Student: The target is the toxin CcdB from Caulobacteraceae: MGDASRTHRPVRHLWRRPPQLVIRQFDIIENPSPRSRQIAPYLVLVQSHLYDEGPTAVVAPLLDMPEPARVTRVSLSVQFDGKPYLLMLSELGSVERRTLGRSLGSLRDREDDIRRALDRLFTGF

The starting binder is a nanobody: QVQLQESGGGLVQPGGSLRLSCAASGFNFDFEFMNWVRQAPEKGLEWVSAIFFSANLRYYKDSVKGRFTVSRDNAKNTLYLQMNSLKPEDAAQYYCAKLNFVTDDDFDYRGQGTQVTVSS

This is the structural model for those sequences.
């Protein structure tokens, strides 16, 4: 019969919270930053899954697309939830992963366009 | 260091017009996405308008579309907001801001603001 008066050292680092979210490259997430959200209501994860174990993630903003918007070589007009948005790949940022919520959708069907725009941003071609 | 100085606020009647200016220094203004934000009493900071470094790409909050026009003069490092058909709900302290769109950290890069008052 065990002695309940023994030291209670909770092993809290061994308890992992259940994953609430699986976030993949090109997923659309609500912008967690209250003031930035007014301009860019969503963020898109552009970081490869090969680098998704760190504390931060590289994202690009989705802005409400004004009419008439003009795309650049480093931005894309995309559709989400029946509305047009402007994906601003020149406006990359780093955010803390723990602030990101659940995936709301994905721009994986635009992967080639996104990759070409990022390539233009970084190489100039 | 980043410096922003707003001017051009004042008292107007409903339906009136004002033109706000923002003098910028301490960063490469030509390549920044510049913003107007405002704060009314008892309200948080509200985004109003933005202009990309290309003057052809402009953004507006829905409530000001057709009434406000954002513009920039890169030779003078100056951002403008032409406000027409002003309404009482437009009354606020107006700030220009250098922002990115993925964190709130850049909201600290704003000036002292300029007051717009719309009297009935």
């Amino acid at each position: 019969m065990g002695d309940a008066s023994r030291t209670h050292r909770p092993v809290r680092h061994l308890w992992r919270r259940p994953p609430q979210l699986v976030i993949r490259q090109f997923d659309i997430i609500e912008n967690p930053s209250p003031r930035s959200r007014q301009i860019a209501p969503y963020l898109v994860l552009v970081q490869s899954h090969l680098y998704d174990e760190g504390p931060t993630a590289v994202v690009a903003p989705l802005l409400d697309m004004p009419e008439p918007a003009r795309v650049t070589r480093v931005s894309l007009s995309v559709q989400f939830d029946g509305k047009p948005y402007l994906l601003m790949l020149s406006e990359l940022g780093s955010v803390e992963r723990r602030t990101l919520g659940r995936s709301l959708g994905s721009l994986r069907d635009r992967e080639d366009d996104i990759r070409r725009a990022l390539d233009r941003l970084f190489t100039g071609f | 260091q980043v410096q922003l100085q707003e001017s051009g606020g004042g008292l107007v009647q409903p339906g009136g017009s004002l033109r706000l200016s923002c003098a910028a220094s301490g960063f490469n203004f030509d390549f920044e996405f510049m913003n107007w934000v405002r704060q009314a009493p008892e309200k948080g900071l509200e985004w109003v308008s933005a202009i990309f470094f290309s003057a052809n790409l402009r953004y507006y909050k829905d409530s000001v579309k057709g009434r406000f026009t954002v513009s920039r003069d890169n030779a003078k490092n100056t951002l403008y907001l032409q406000m027409n058909s002003l309404k009482p709900e437009d009354a606020a302290q107006y700030y220009c801001a250098k922002l990115n769109f993925v964190t709130d950290d850049d909201f600290d890069y704003r000036g002292q603001g300029t007051q717009v008052t719309v009297s009935s």

How does it sit?

Tutor: All structures and effects here are computed predictions, not measurements, and real binding may differ. Numbering runs sequentially along each chain, without an antibody scheme.

In CDR3, Phe101 and Val102 cover a hydrophobic patch around target Pro61, while Asp104 forms a salt bridge with target Arg35. CDR2 rests against target Leu63, Pro66 and Met88, and framework Trp47 meets target Gln38 and Ile39.

Student: The first trial is R58Y+V102Y+F107Y. Arg58 grazes target Pro66, Val102 touches target Leu43, Val59, Pro61 and Gly93, and Phe107 lies against target Arg35. What happens?

Tutor: Computed binding goes up greatly, and this becomes the baseline. Tyr102 contacts target Leu43, Val59, Leu92, Gly93 and Val95, and hydrogen-bonds to the backbone of Glu91 and Gly93. Tyr58 pairs backbones with target Glu67, which gains a salt bridge to binder Lys65. Tyr107 stays against target Arg35. Tyr102 plausibly fills the patch better while anchoring its hydroxyl, but no substitution is isolated.

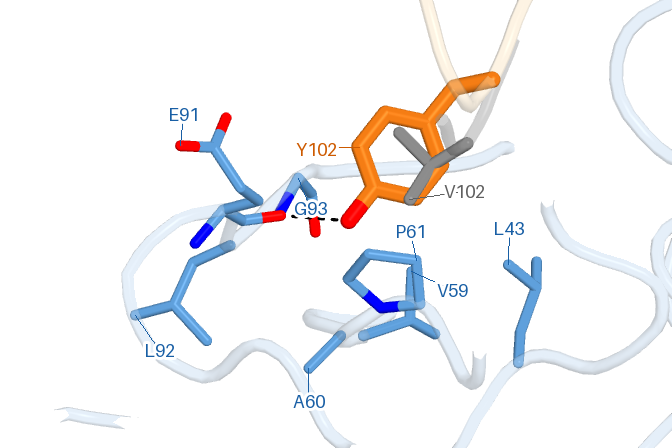
V102Y near target Leu43, Val59 and Gly93, with the old side chain gray, the new one orange and target residues blue. The close-ups each come from a single predicted structure, whose polar contacts are dashed; only those that persist from model to model count as bonds in the text.

Student: What about N56G+F101L? Asn56 contacts target Arg70, and Phe101 touches target Ala40, Pro61, Leu63 and Glu91.

Tutor: Predicted binding is essentially unchanged, so the baseline stays. Gly56 only brushes target Arg70, while Leu101 keeps those partners except Leu63. Leucine seems an adequate hydrophobic replacement.

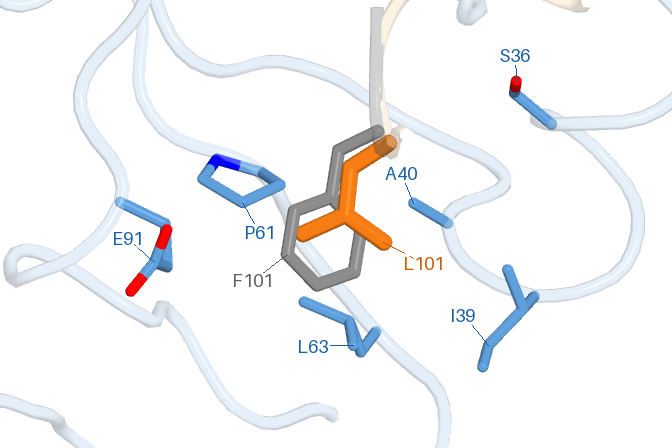
F101L beside target Ala40, Pro61 and Leu63.

Student: And Y59Q+Y102T? Tyr59 rests on target Leu63 and Pro66, and Tyr102 occupies the hydrophobic patch.

Tutor: The pair is predicted to destabilize the complex severely and is dropped. No reliable pose emerges, so new contacts are unknown. Smaller polar residues probably cannot replace the rings' packing.

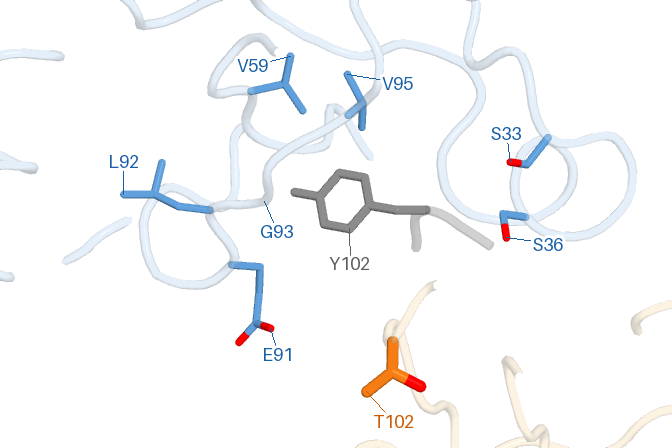
Y102T laid onto the baseline pose, near target Val59, Gly93 and Val95.

Student: What does F101L do alone, replacing the ring against target Pro61 and Leu63?

Tutor: It is predicted to be neutral and is not kept. Leu101 still touches target Pro61 and Glu91, and its backbone still bonds to target Asn31. Aromaticity appears unnecessary here.

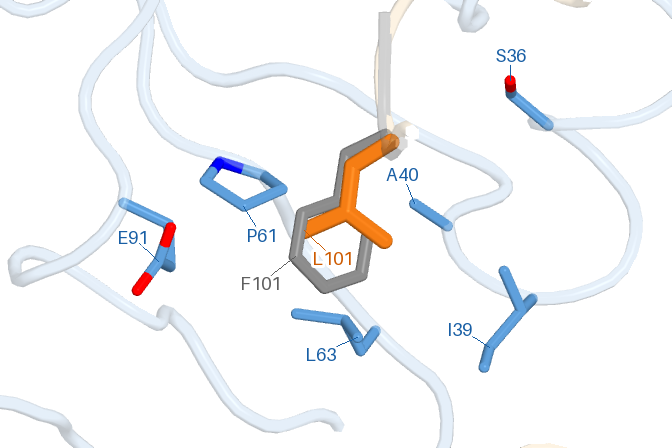
F101L among target Pro61, Leu63 and Glu91.

Student: In A50G+L99V, Ala50 skims target Ile39 and Leu99 packs against it. How does that fare?

Tutor: Computed binding holds about level, and the baseline stands. Gly50 has no persistent contact, but Val99 still reaches target Ile39, which may be enough.

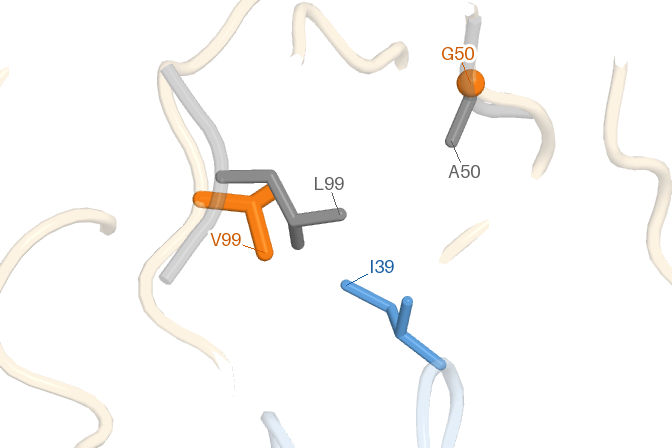
L99V and A50G beside target Ile39.

Student: How about L57I+N100Y+Y107F? Leu57 touches target Pro66, Arg70 and Met88, Asn100's backbone bonds to target Ser36, and Tyr107 meets target Arg35.

Tutor: Predicted binding is reduced, so these are set aside. Positions 100 and 107 keep their contacts, but Ile57 retains only target Pro66, and binder Tyr58 and Lys65 lose target Glu67. A loosened CDR2 may be responsible, though any of the substitutions could contribute.

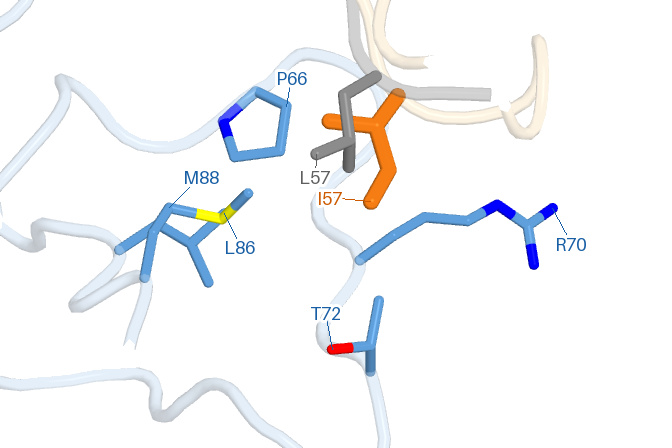
L57I near target Pro66, Arg70 and Met88.

Student: And T103H+D104N? Thr103's backbone bonds to target Ser36, while Asp104 hydrogen-bonds to target Arg35 and Ser36 besides making its salt bridge.

Tutor: Computed binding goes down, and neither is kept. His103 hardly reaches target Ser33, and Asn104 shifts to target Ser33 and Pro34. Losing the polar network at both positions together is a likely cost.

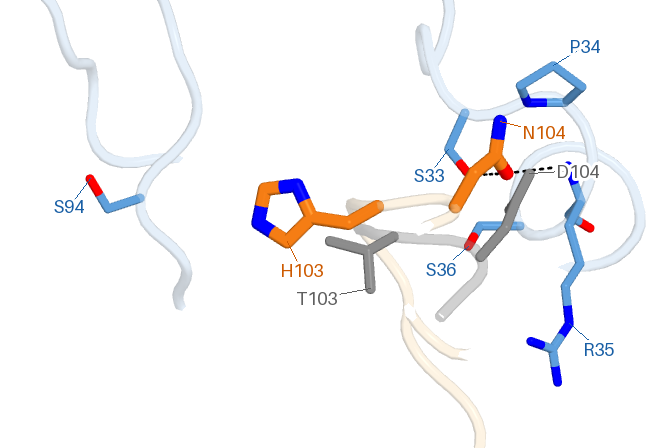
D104N and T103H near target Ser33, Arg35 and Ser36.

Student: What of F101Q+Y102N, where the rings cover target Pro61, Leu43 and their neighbours?

Tutor: It is predicted to be strongly deleterious and is discarded. The binder cannot be placed with confidence, but polar amides presumably suit this greasy surface poorly.

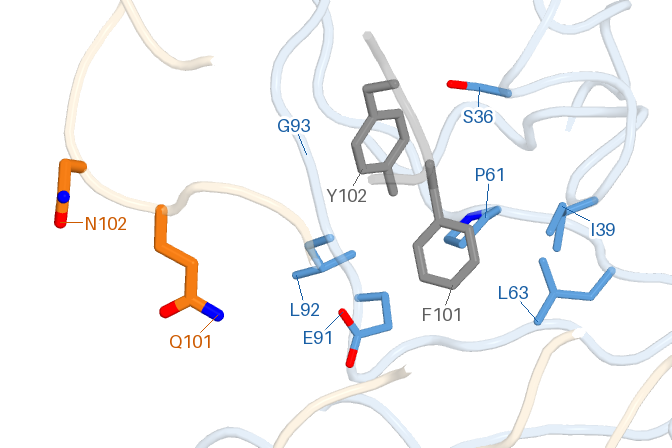
Y102N and F101Q laid onto the baseline pose, near target Pro61, Leu63 and Gly93.

Student: N100G+F101Y changes the residue bonded to target Ser36 and the ring on target Pro61. What is the result?

Tutor: Predicted binding falls sharply, leaving the baseline in place and no dependable pose. Glycine may make the loop too flexible, or the added hydroxyl may be buried without a partner.

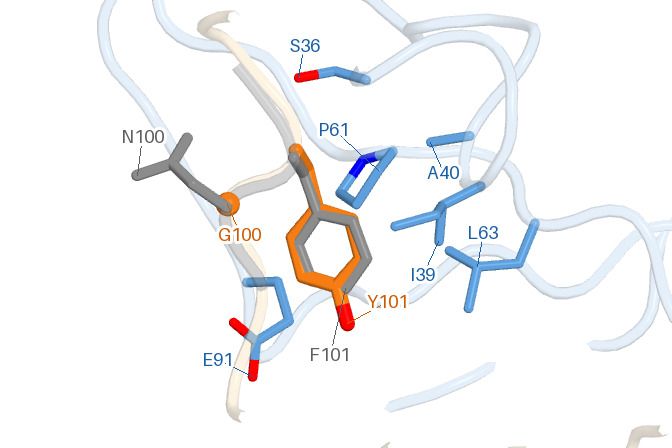
F101Y and N100G near target Ser36, Ala40 and Pro61.

Student: And N56F+L57R+Y102L? Asn56 and Leu57 both touch target Arg70, and Tyr102 bonds to the target backbone at Glu91 and Gly93.

Tutor: This is predicted to destabilize the complex greatly and is not adopted. The geometry is uncertain, but Leu102 has no hydroxyl to offer, and Arg57 might repel target Arg70.

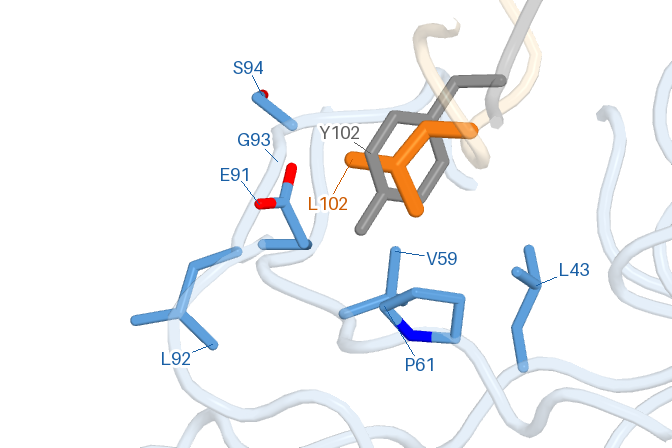
Y102L among target Leu43, Val59 and Gly93.

Student: What about Y59H+F101I+Y107V? Tyr59 and Phe101 share target Leu63, and Tyr107 lies along target Arg35.

Tutor: Computed binding drops steeply, so the baseline remains. With no trustworthy pose, I can only suggest that shrinking all three side chains removes too much packing.

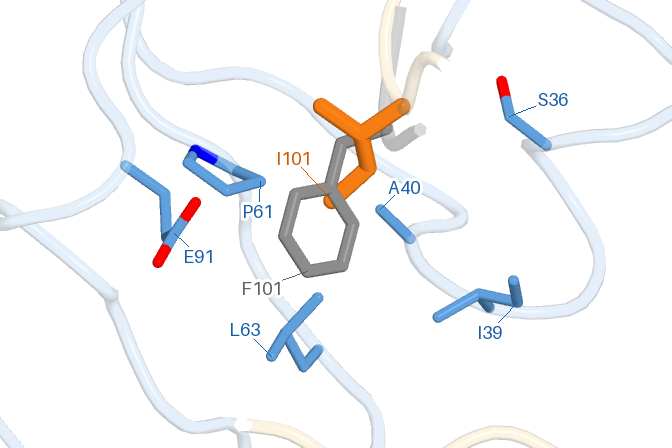
F101I beside target Ala40, Pro61 and Leu63.

Student: How does F101S+Y102A+Y107N do, replacing the rings on the target's hydrophobic patch and Arg35?

Tutor: Predicted binding is greatly reduced, and the set is rejected. Its placement is unresolved, though such small side chains would probably leave the patch uncovered.

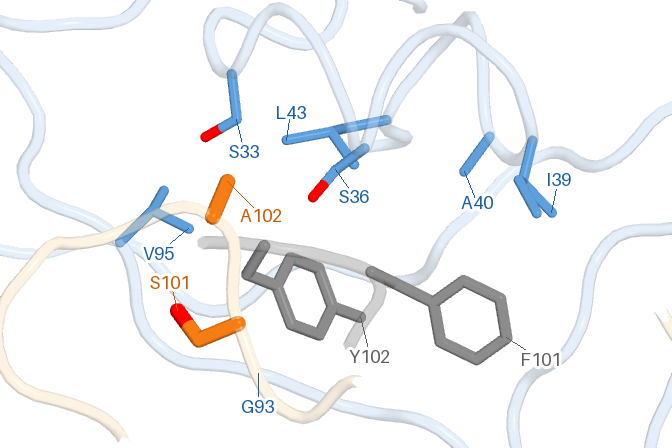
Y102A and F101S laid onto the baseline pose, near target Ala40, Leu43 and Val95.

Student: And A50V+Y107E? Ala50 lightly touches target Ile39, while Tyr107 packs against target Arg35.

Tutor: The pair is predicted to be highly deleterious and is left behind, with no convincing pose. Glutamate might seem a natural partner for arginine, but it gives up the ring's surface. Alternatively, valine may crowd position 50.

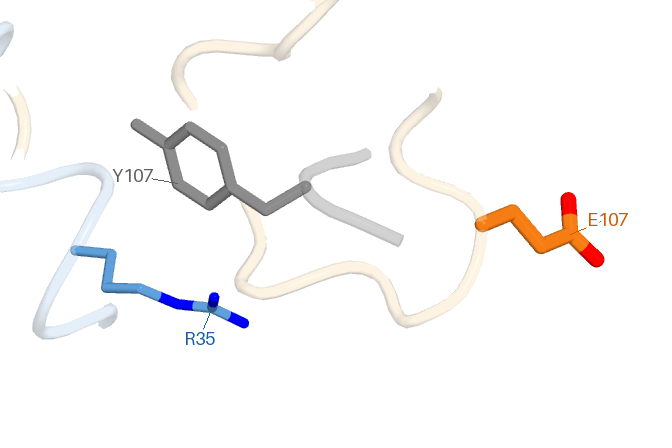
Y107E laid onto the baseline pose, beside target Arg35.

Student: In F53R+N56G, Phe53 has no lasting target contact, and Asn56 packs and hydrogen-bonds with target Arg70. What follows?

Tutor: Predicted binding is improved, and both join the baseline. Arg53 forms a salt bridge with target Glu91, while Gly56 just grazes target Glu67 and Pro68. Since N56G looks neutral alongside F101L, the new charge pair is the likelier cause, although F53R is not tested alone.

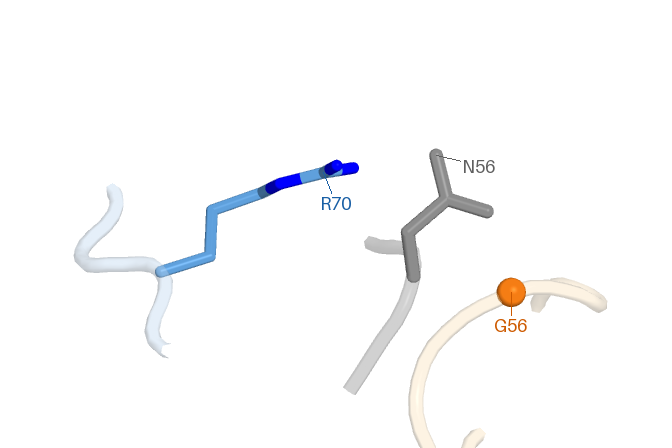
N56G beside target Arg70.

Student: What does Y59W do? In this baseline, Tyr59 touches target Ile39 and Leu63 through Pro66, hydrogen-bonding to the backbone of Asp64.

Tutor: It is predicted to stabilize the complex and is carried forward. Trp59 keeps that bond and all those partners except Met65. Target Glu67 gains packing from binder Tyr60 but loses its salt bridge to binder Lys65. The larger ring may fit more snugly, though the contacts do not clearly explain the gain.

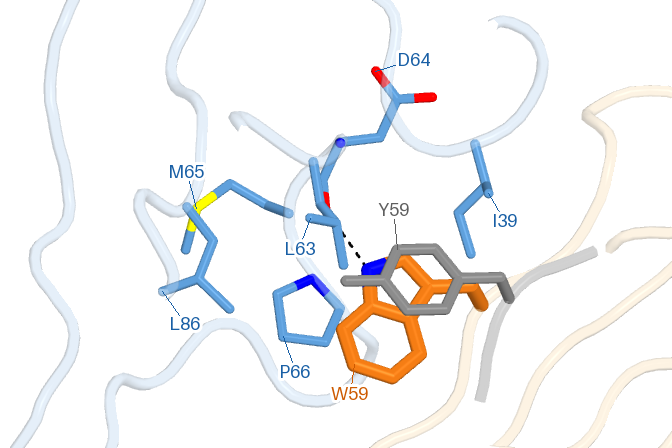
Y59W among target Ile39, Leu63, Asp64 and Pro66.

Student: And D104Y, at the aspartate that holds target Arg35 and Ser36?

Tutor: Computed binding stays about the same, so Asp104 remains. Tyr104 lies against target Pro32, Ser33 and Pro34 and bonds to Pro32's backbone, while nearby CDR3 backbone bonds rearrange. These contacts may offset the lost salt bridge.

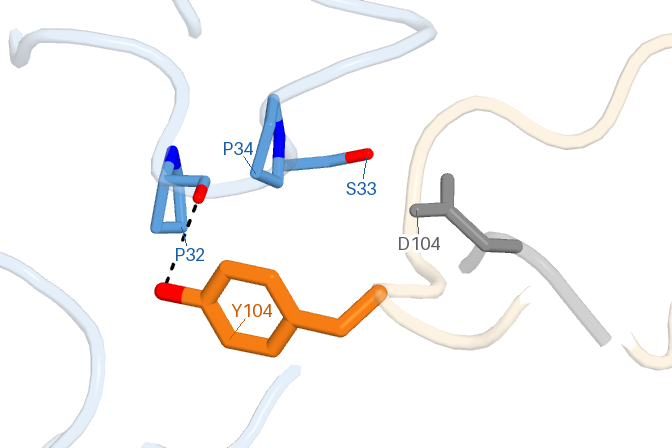
D104Y near target Pro32, Ser33 and Pro34, with the old binder laid onto the new pose.

Student: Which design comes out best overall?

Tutor: The one carrying F53R+N56G+R58Y+Y59W+V102Y+F107Y, with a confidently modelled interface and predicted binding far above the start: QVQLQESGGGLVQPGGSLRLSCAASGFNFDFEFMNWVRQAPEKGLEWVSAIFRSAGLYWYKDSVKGRFTVSRDNAKNTLYLQMNSLKPEDAAQYYCAKLNFYTDDDYDYRGQGTQVTVSS

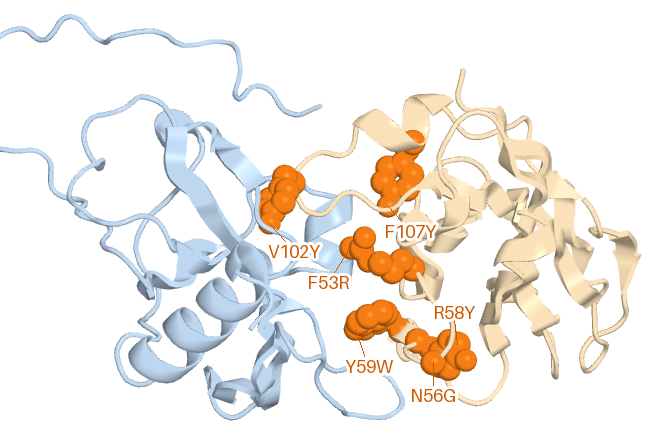
The whole final complex, with the target pale blue, the binder pale orange and side chains that differ from the start as orange spheres.

Student: So what does this target want from a binder?

Tutor: The predictions favor hydrophobic packing backed by hydrogen bonds. In CDR3, that means tyrosine at 102, covering target Leu43, Val59 and Val95 while bonding to nearby backbone, phenylalanine or leucine at 101, and probably an aromatic ring at 107 against target Arg35. Position 104 accepts aspartate or tyrosine, through different contacts.

In CDR2, they favor tryptophan at 59, probably arginine at 53 facing target Glu91, and leucine at 57, with the backbone of 58 paired to target Glu67. Binder positions 50, 56 and 99 tolerate smaller residues.

They disfavor small or polar replacements at 101 and 102, giving up the large rings at 59 and 107, and disrupting 103 and 104 together. Those warnings come from combined substitutions, so each position's share remains uncertain.